Interviewer: The binder covers a largely hydrophobic patch of helices, edged by charged side chains and a glycine-rich loop, on a diguanylate phosphodiesterase from Paenibacillus.

The target sequence is MSKALRSLEYEDLFHHYQPIVDGQSDVVYGYEALIRSRAGIGPGELFQNARQCGELYRLDTLSFEMAIAFYFGGERSPNDRTILFVNLLPSTLAHPSFPSFMSRMEGHYVRFFDRIVVELNESTEEANLWSTPGFAEGTGILRASGIRLALDDTGEGASSLRKFVELSPDIVKLDRYFAQGLTESGQKQRVVNLMAELCRNDSLLILEGVETEQDWEMARSLGVSLGQGYWLGRPGQLPF

The starting minibinder, 75 residues long, is MSEDREKLERLIAFWKRYYPDDEEAIEVPEEFFEGDNLRLALLIAAIRFLINPLENGGASSGEEIDWDEFEDILS

Backbone model:
Amino acid sequence: MSKALRSLEYEDLFHHYQPIVDGQSDVVYGYEALIRSRAGIGPGELFQNARQCGELYRLDTLSFEMAIAFYFGGERSPNDRTILFVNLLPSTLAHPSFPSFMSRMEGHYVRFFDRIVVELNESTEEANLWSTPGFAEGTGILRASGIRLALDDTGEGASSLRKFVELSPDIVKLDRYFAQGLTESGQKQRVVNLMAELCRNDSLLILEGVETEQDWEMARSLGVSLGQGYWLGRPGQLPF
Amino acid sequence: MSEDREKLERLIAFWKRYYPDDEEAIEVPEEFFEGDNLRLALLIAAIRFLINPLENGGASSGEEIDWDEFEDILS
Repeated sequence: MSKALRSLEYEDLFHHYQPIVDGQSDVVYGYEALIRSRAGIGPGELFQNARQCGELYRLDTLSFEMAIAFYFGGERSPNDRTILFVNLLPSTLAHPSFPSFMSRMEGHYVRFFDRIVVELNESTEEANLWSTPGFAEGTGILRASGIRLALDDTGEGASSLRKFVELSPDIVKLDRYFAQGLTESGQKQRVVNLMAELCRNDSLLILEGVETEQDWEMARSLGVSLGQGYWLGRPGQLPF
Repeated sequence: MSEDREKLERLIAFWKRYYPDDEEAIEVPEEFFEGDNLRLALLIAAIRFLINPLENGGASSGEEIDWDEFEDILS
């Protein structure tokens, strides 16, 4: 099984890109790189298989580098100032090889780092890594290189407060649950408004899962900075 | 005592009324009761309080939440 999974292989990997739209201008702010497999394996299964086979770090760093190389290596307009959002796992940041990996990435791509945001993917499997020195070293390397950090957080608990204060994210992403039926839920509207207040001076707030014009207009009126979802654009090939 | 500290303490008491068995919900480490961290703690606690009934269908106490009082605490 694991041999067959490895032979189905990183050469089958590519990304789709989902637009992230500025709430004030309605212009594309940037794109989130979303890993895909030509073998039809979903992203969740792909990463779960890599974790079980001890290939997680290699898959995650490969995906990261592939997205960056493709996004900045193409025939995009020289006036393109859009931002690339790319996921990295806490275990990747905490990995003993991560400093060497990022040193190599700097050698090739440092001129683009101010146009990269790393999204920190929170999962139950890696929740304990957020408090480790290795994770803190990894986030420090990214920030020192000029890469911004995004936190996917709903504001849960005292550990979430410490995480928010210690990370000081440049961007906060709010789950699609809060976009669904936003115009019809005073409680969801209040959450979005308080999240916007939390972010006001130091961060941008992204609302995910925006599927209607009405929800988008409501989100903007509540202080959401950026939006993502089918109303604003589906994942697909990068436009040139 | 700062205004944000008073608001946070009121919110913690308010939370315990509606979620008496949920001791982990708004434990704020003592080091966060000072300075700029108090405002963040207040906002995060308020956000978590709002999310809790959305996930659980209401207060665990069974008492209807007094949203006017909630807003007064945050004002």

How do they meet?

Designer: The binder's second helix lies across target Leu161, Phe164, Leu194 and Leu198. On either side, binder Glu31 and Glu71 pair with target Arg162 and Arg190. Every residue numbered above 75 is the target's. All structures and binding effects here are computed predictions, not experimental findings.

Interviewer: Does the binder bind better with A46V, L50I, E55Y and E71W?

Designer: No, it is predicted to bind far worse. Leu50 originally rests against Arg190 and Val191, beside the Glu71 salt bridge, which tryptophan cannot make. The variant has no reliable placement, so the cause stays uncertain.

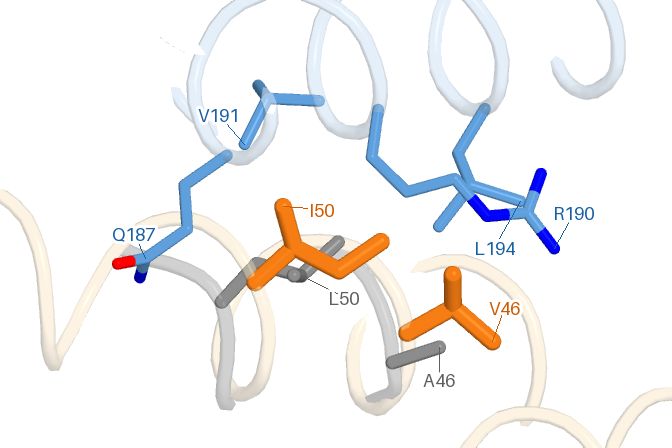
L50I and A46V are overlaid on the earlier pose near target Arg190, Val191 and Leu194, with old side chains gray, new ones orange and target residues blue. Here and below, any dashes link polar atoms that lie close in one sampled model; some don't hold up in repeat predictions, and the text doesn't count them.

Interviewer: What do F33R and I44F do to affinity?

Designer: They raise predicted affinity, giving a new running best. Phe44 keeps isoleucine's contacts with Leu161, Phe164 and Leu198 and adds Ser160, while binder Leu40 now reaches Leu198. Position 33 makes no lasting contact either way, so the likelier explanation is that the larger ring fills this hydrophobic patch better.

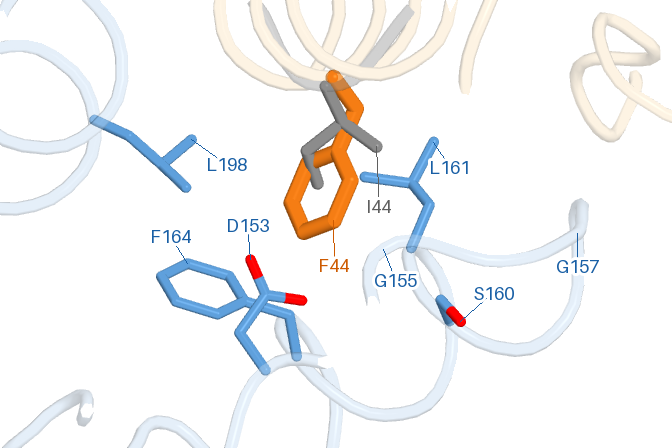
I44F is shown among target Ser160, Leu161, Phe164 and Leu198.

Interviewer: Suppose A41S, L50Y, W67Q and E71I are added. Is it a poorer binder?

Designer: Yes, a far poorer one in the prediction, with no dependable bound arrangement. The mutations remove the Arg190 salt bridge and the tryptophan against Gln187, and tyrosine may crowd position 50. Any of these could matter.

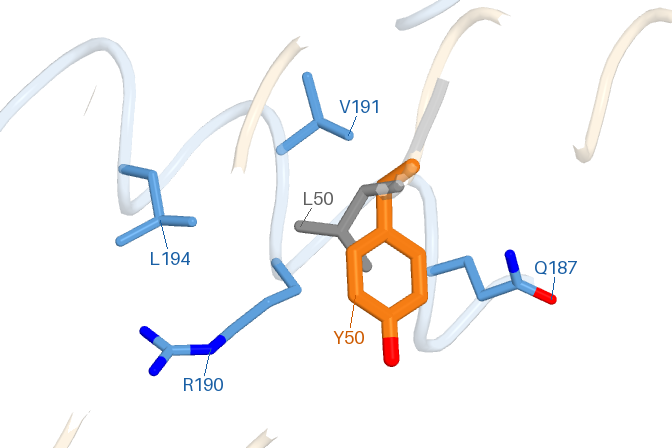
L50Y is overlaid on the earlier pose beside target Gln187, Arg190 and Val191.

Interviewer: Is binding better with E31Y and L54F?

Designer: No, it is predicted to be worse. Tyr31 trades the Arg162 salt bridge for a hydrogen bond and packing. Phe54 gains Phe178 but loses the backbone hydrogen bond to Tyr177, and Leu40 leaves Leu198. The added packing may not repay the lost charge pair.

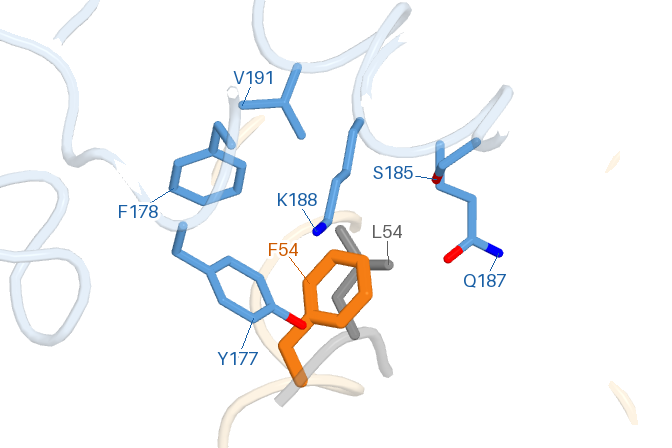
L54F is shown with target Tyr177, Phe178 and Gln187.

Interviewer: How do A41L and F44K affect affinity?

Designer: They lower predicted affinity sharply. Leu41 meets Leu161 more fully than alanine does, and Lys44 finds a salt bridge with Asp153 but loses Phe164. Putting a charge among hydrophobic side chains probably costs more than that bridge returns.

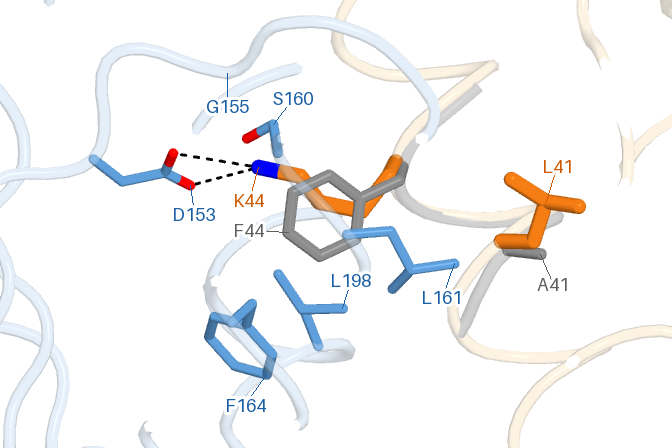
F44K and A41L appear with target Asp153, Leu161 and Phe164.

Interviewer: Would A41L with F44M make a poorer binder?

Designer: Yes, a poorer one as modelled. Methionine keeps Ser160, Leu161 and Leu198 but also loses Phe164. Both steps share A41L, so the milder drop suggests that a nonpolar chain suits position 44 better than a charged one.

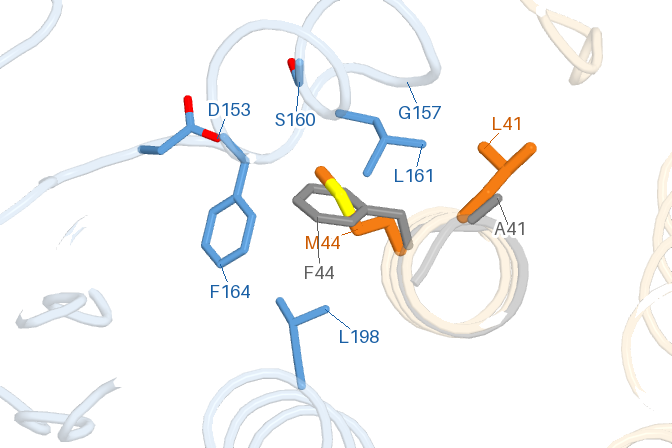
F44M and A41L appear with target Leu161, Phe164 and Leu198.

Interviewer: Does it bind better with E27V, L43N, L54N and E71V?

Designer: No, predicted binding is far worse, and no convincing complex emerges. Polar asparagines replace the leucines lying against Leu198 and Tyr177, and Arg190 loses its acidic partner, so several supports may fail together.

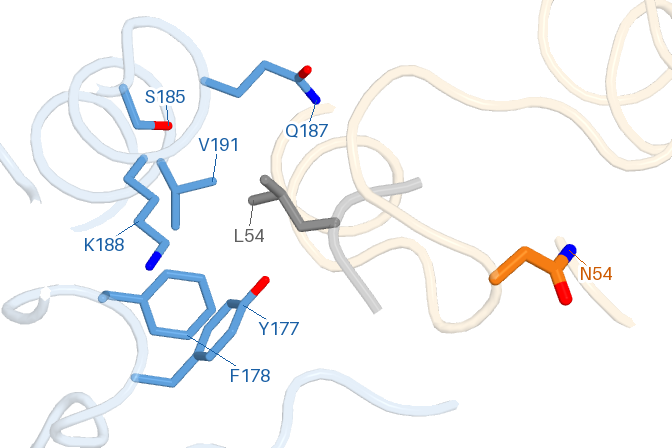
L54N is overlaid on the earlier pose near target Tyr177 and Gln187.

Interviewer: What happens to affinity with V28I, N37Y, L40I and E71D?

Designer: Nothing meaningful; predicted affinity holds steady, and the running best stays. Tyr37 and Ile40 keep their predecessors' partners, Ile28 engages Leu161 more, and Asp71 preserves the salt bridge. New packing by binder Phe70 and Leu74 may offset losing the Tyr177 hydrogen bond and Ile51's contact with Val191.

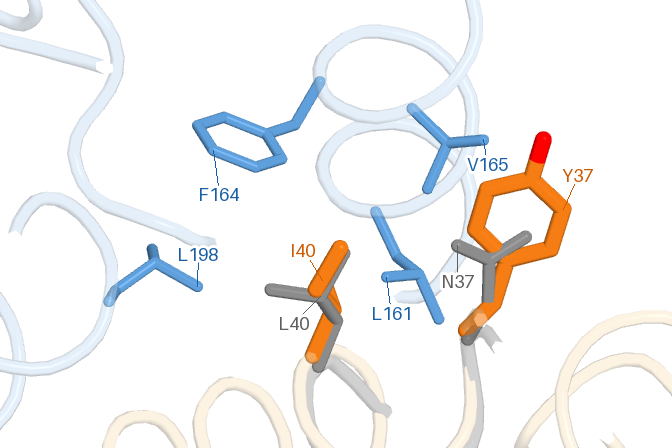
L40I and N37Y are shown with target Phe164, Val165 and Leu198.

Interviewer: Suppose it carries V28E, L43Y, I47V and R48H. Does binding suffer?

Designer: Yes, heavily, by the prediction. Tyr43 hydrogen-bonds to Glu197, but binder Arg39 loses its salt bridge there. Val47 keeps Leu194 and Met195 with less bulk, while His48 only grazes Gly155 and Gly157, which arginine lies against. Several small losses may add up.

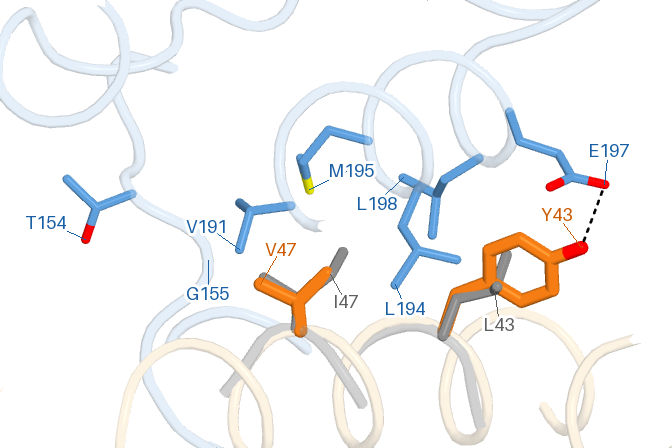
I47V and L43Y appear beside target Leu194, Met195, Glu197 and Leu198.

Interviewer: Do L40Y, I47F, R48Y and L54T improve binding?

Designer: No, modelled binding is much worse. Tyr40 gains a hydrogen bond to Asp202 but loses Leu198, and Phe47 shifts from Leu194 to Val191. Tyr48 loses Gly155, and Thr54 hardly reaches Tyr177 or Gln187. Larger rings apparently do not guarantee a closer fit.

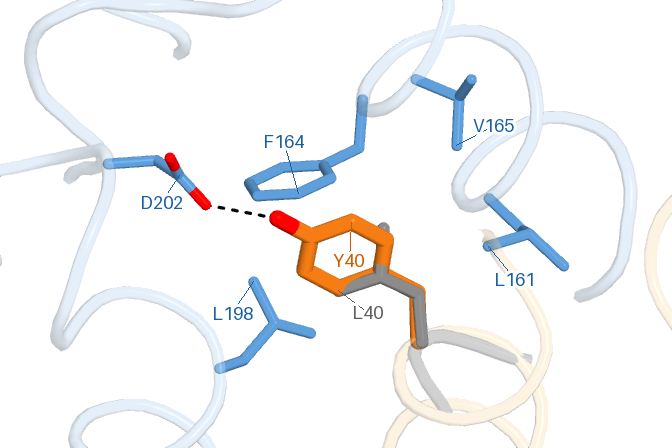
L40Y is shown with target Phe164, Leu198 and Asp202.

Interviewer: What do R5Q, L40P, L50V and E71D do to affinity?

Designer: They raise it in the prediction, and all four enter the running best. Val50 adds Gln187 to leucine's contacts, Asp71 keeps the salt bridge, Trp67 and Phe70 settle against Arg190, and Ala46 meets Leu194. Shorter side chains may let this end sit closer. Gln5 is off the interface, Pro40 touches less than leucine, and the Tyr177 hydrogen bond goes, so contacts explain the gain only partly.

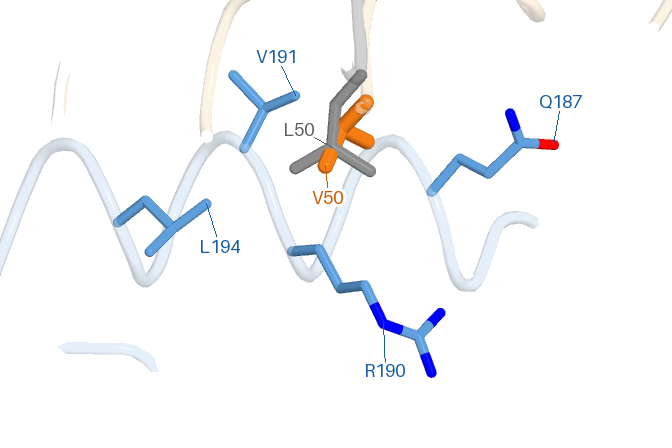
L50V is shown with target Gln187, Arg190 and Val191.

Interviewer: Would E31W, F32Y and F70E leave it a poorer binder?

Designer: Yes, it is expected to be far poorer, with no trustworthy placement. Trp31 cannot form the Arg162 salt bridge, Tyr32 adds a hydroxyl where phenylalanine meets Leu161 and Val165, and Glu70 removes a ring from Arg190 and Leu194. Their effects cannot be separated.

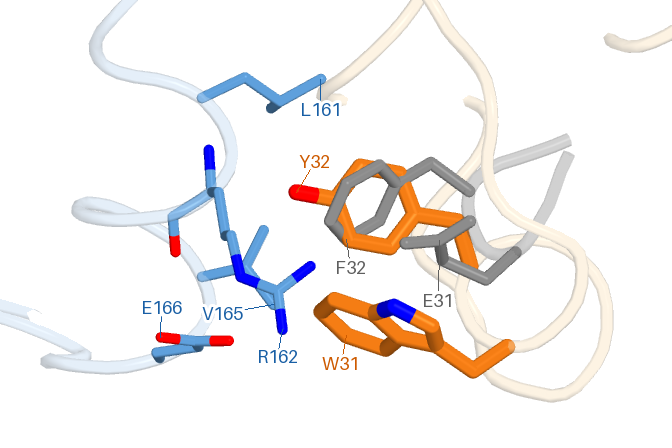
F32Y and E31W appear with target Leu161, Arg162 and Val165.

Interviewer: Does it bind better with E31R, F44N and V50N?

Designer: No, computed binding is far worse. Asn44 retains only Leu161 from the ring's broad contacts, and Asn50 loses Gln187. Arg31 gives up the Arg162 bridge, although binder Glu27 takes it over. Lost hydrophobic packing is a plausible cause.

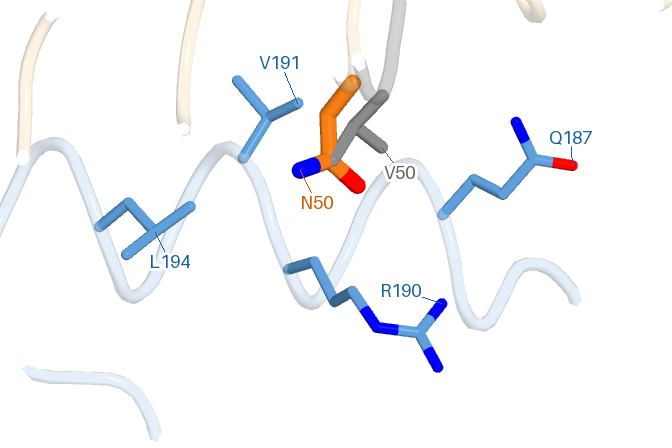
V50N is shown beside target Gln187, Arg190 and Val191.

Interviewer: How does affinity respond to F44I and D71F?

Designer: Predicted affinity falls steeply, and the binder has no clear position. Isoleucine gives up the ring's reach, but the starting design docks with it, which casts suspicion on losing the acid opposite Arg190, or on the combination.

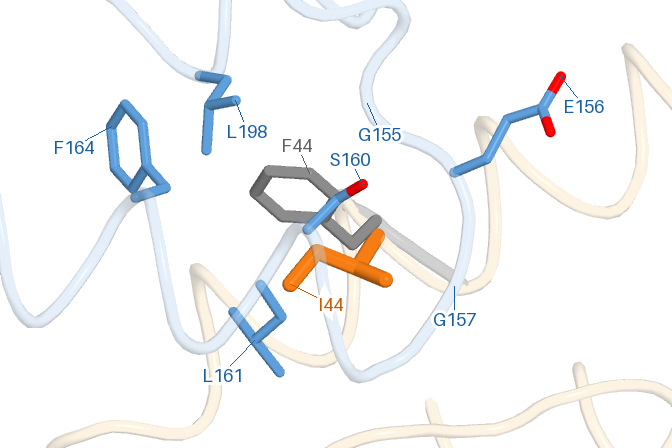
F44I is overlaid on the earlier pose among target Leu161, Phe164 and Leu198.

Interviewer: Suppose F32I, A41W, L43Y and W67D are present. Is it poorer?

Designer: Yes, far poorer as modelled. Trp41 lies against Leu161, Tyr43 adds Leu194, and Asp67 pairs with Arg190 while losing Gln187. But Ile32 loses Arg162 and Val165, Ile51 leaves Phe178, and the Arg39 salt bridge breaks. Those losses seem to outweigh the gains.

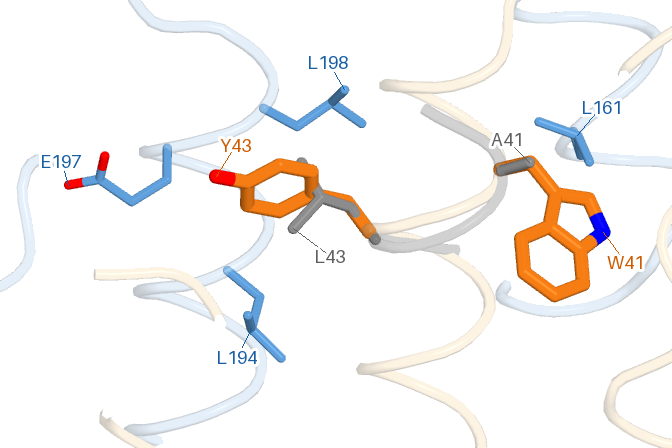
L43Y and A41W appear with target Leu161, Leu194, Glu197 and Leu198.

Interviewer: Is binding better with A41S, A46I, R48G and I51V?

Designer: No, it is predicted to be much worse, without a credible bound structure to explain why. Isoleucine may crowd Leu194 where alanine fits, valine may fall short of Phe178, and glycine may loosen the helix.

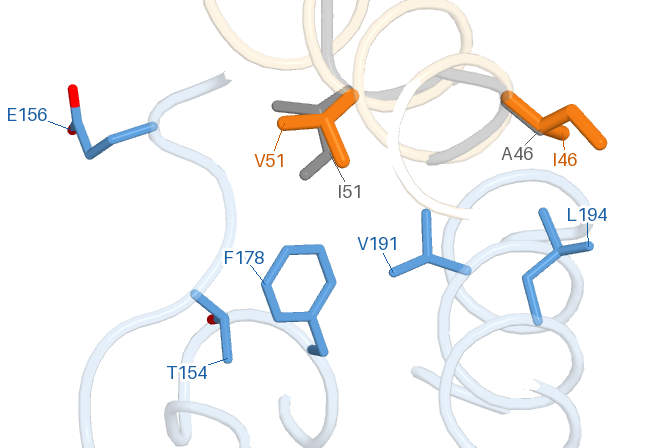
I51V and A46I are overlaid on the earlier pose near target Phe178 and Leu194.

Interviewer: What do E31D, F32V, V50S and L54A do to affinity?

Designer: They greatly lower predicted affinity. Asp31 keeps the Arg162 bridge, but Val32 retains only Leu161, Ser50 only Arg190, and Ala54 just brushes Gln187. Shrinking these side chains together probably strips away too much nonpolar contact.

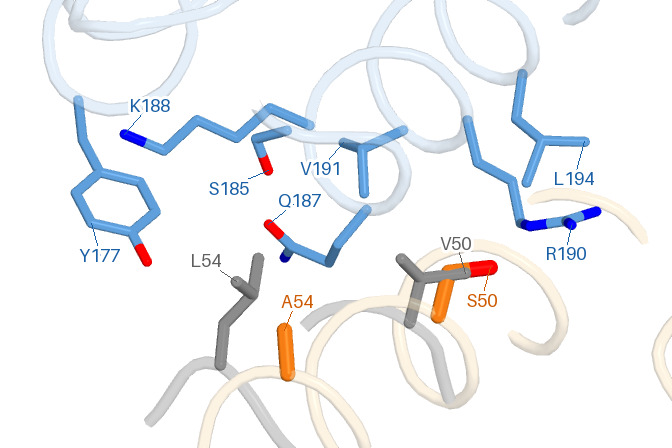
V50S and L54A are shown with target Gln187, Arg190 and Val191.

Interviewer: Would Y19F, E23P and S61N make it a poorer binder?

Designer: No, a better one by the prediction, and it becomes the running best. All three sit in loops with no lasting target contact before or after, so contacts do not explain the gain. Proline might stiffen its loop, but that is conjecture.

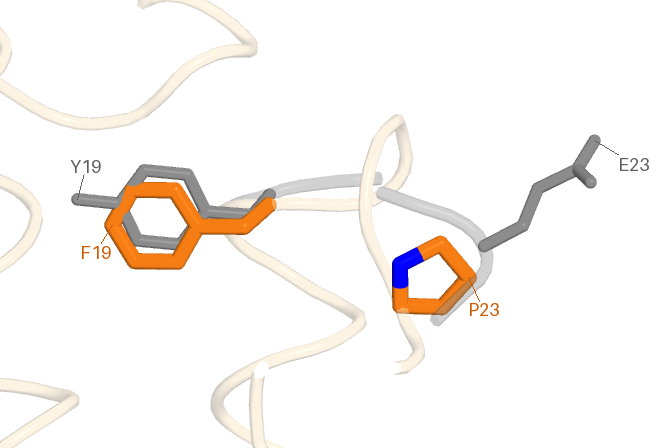
Y19F and E23P are shown with no target residue near enough to draw.

Interviewer: Which design is best overall?

Designer: That one, which is predicted to bind far better than the start, with a confidently modelled interface. It carries R5Q, Y19F, E23P, F33R, L40P, I44F, L50V, S61N and E71D.

Its sequence is MSEDQEKLERLIAFWKRYFPDDPEAIEVPEEFREGDNLRPALLFAAIRFVINPLENGGASNGEEIDWDEFDDILS

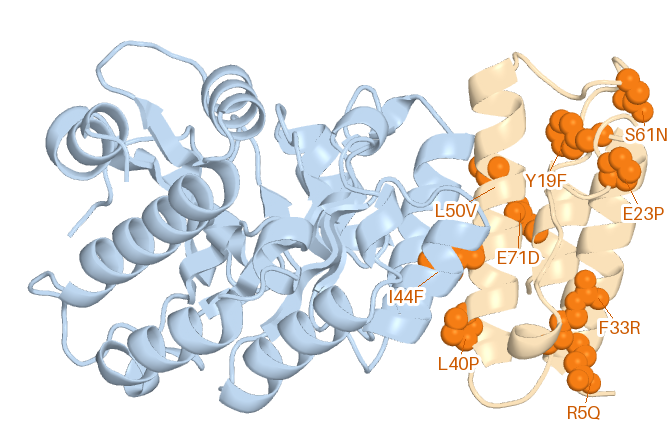
The whole final complex shows the target in pale blue and the binder in pale orange, with side chains that differ from the start as orange spheres.

Interviewer: What does this target want from a binder?

Designer: The predictions favor a hydrophobic center, with Phe44 against target Leu161, Phe164 and Leu198, and Phe32 over Leu161 and Val165. Aliphatic Leu43, Ile47, Val50, Ile51 and Leu54 continue that surface toward Phe178 and Gln187, with small alanines at 41 and 46. At the edges, they favor an acid at 31 facing Arg162 and either acid at 71 facing Arg190, supported by Trp67 and Phe70.

They disfavor polar or charged residues at 44, smaller side chains at 32, polar or aromatic ones at 50, and hydrophobic replacements for the acid at 71. Because the mutations come in groups, each of these preferences remains an inference.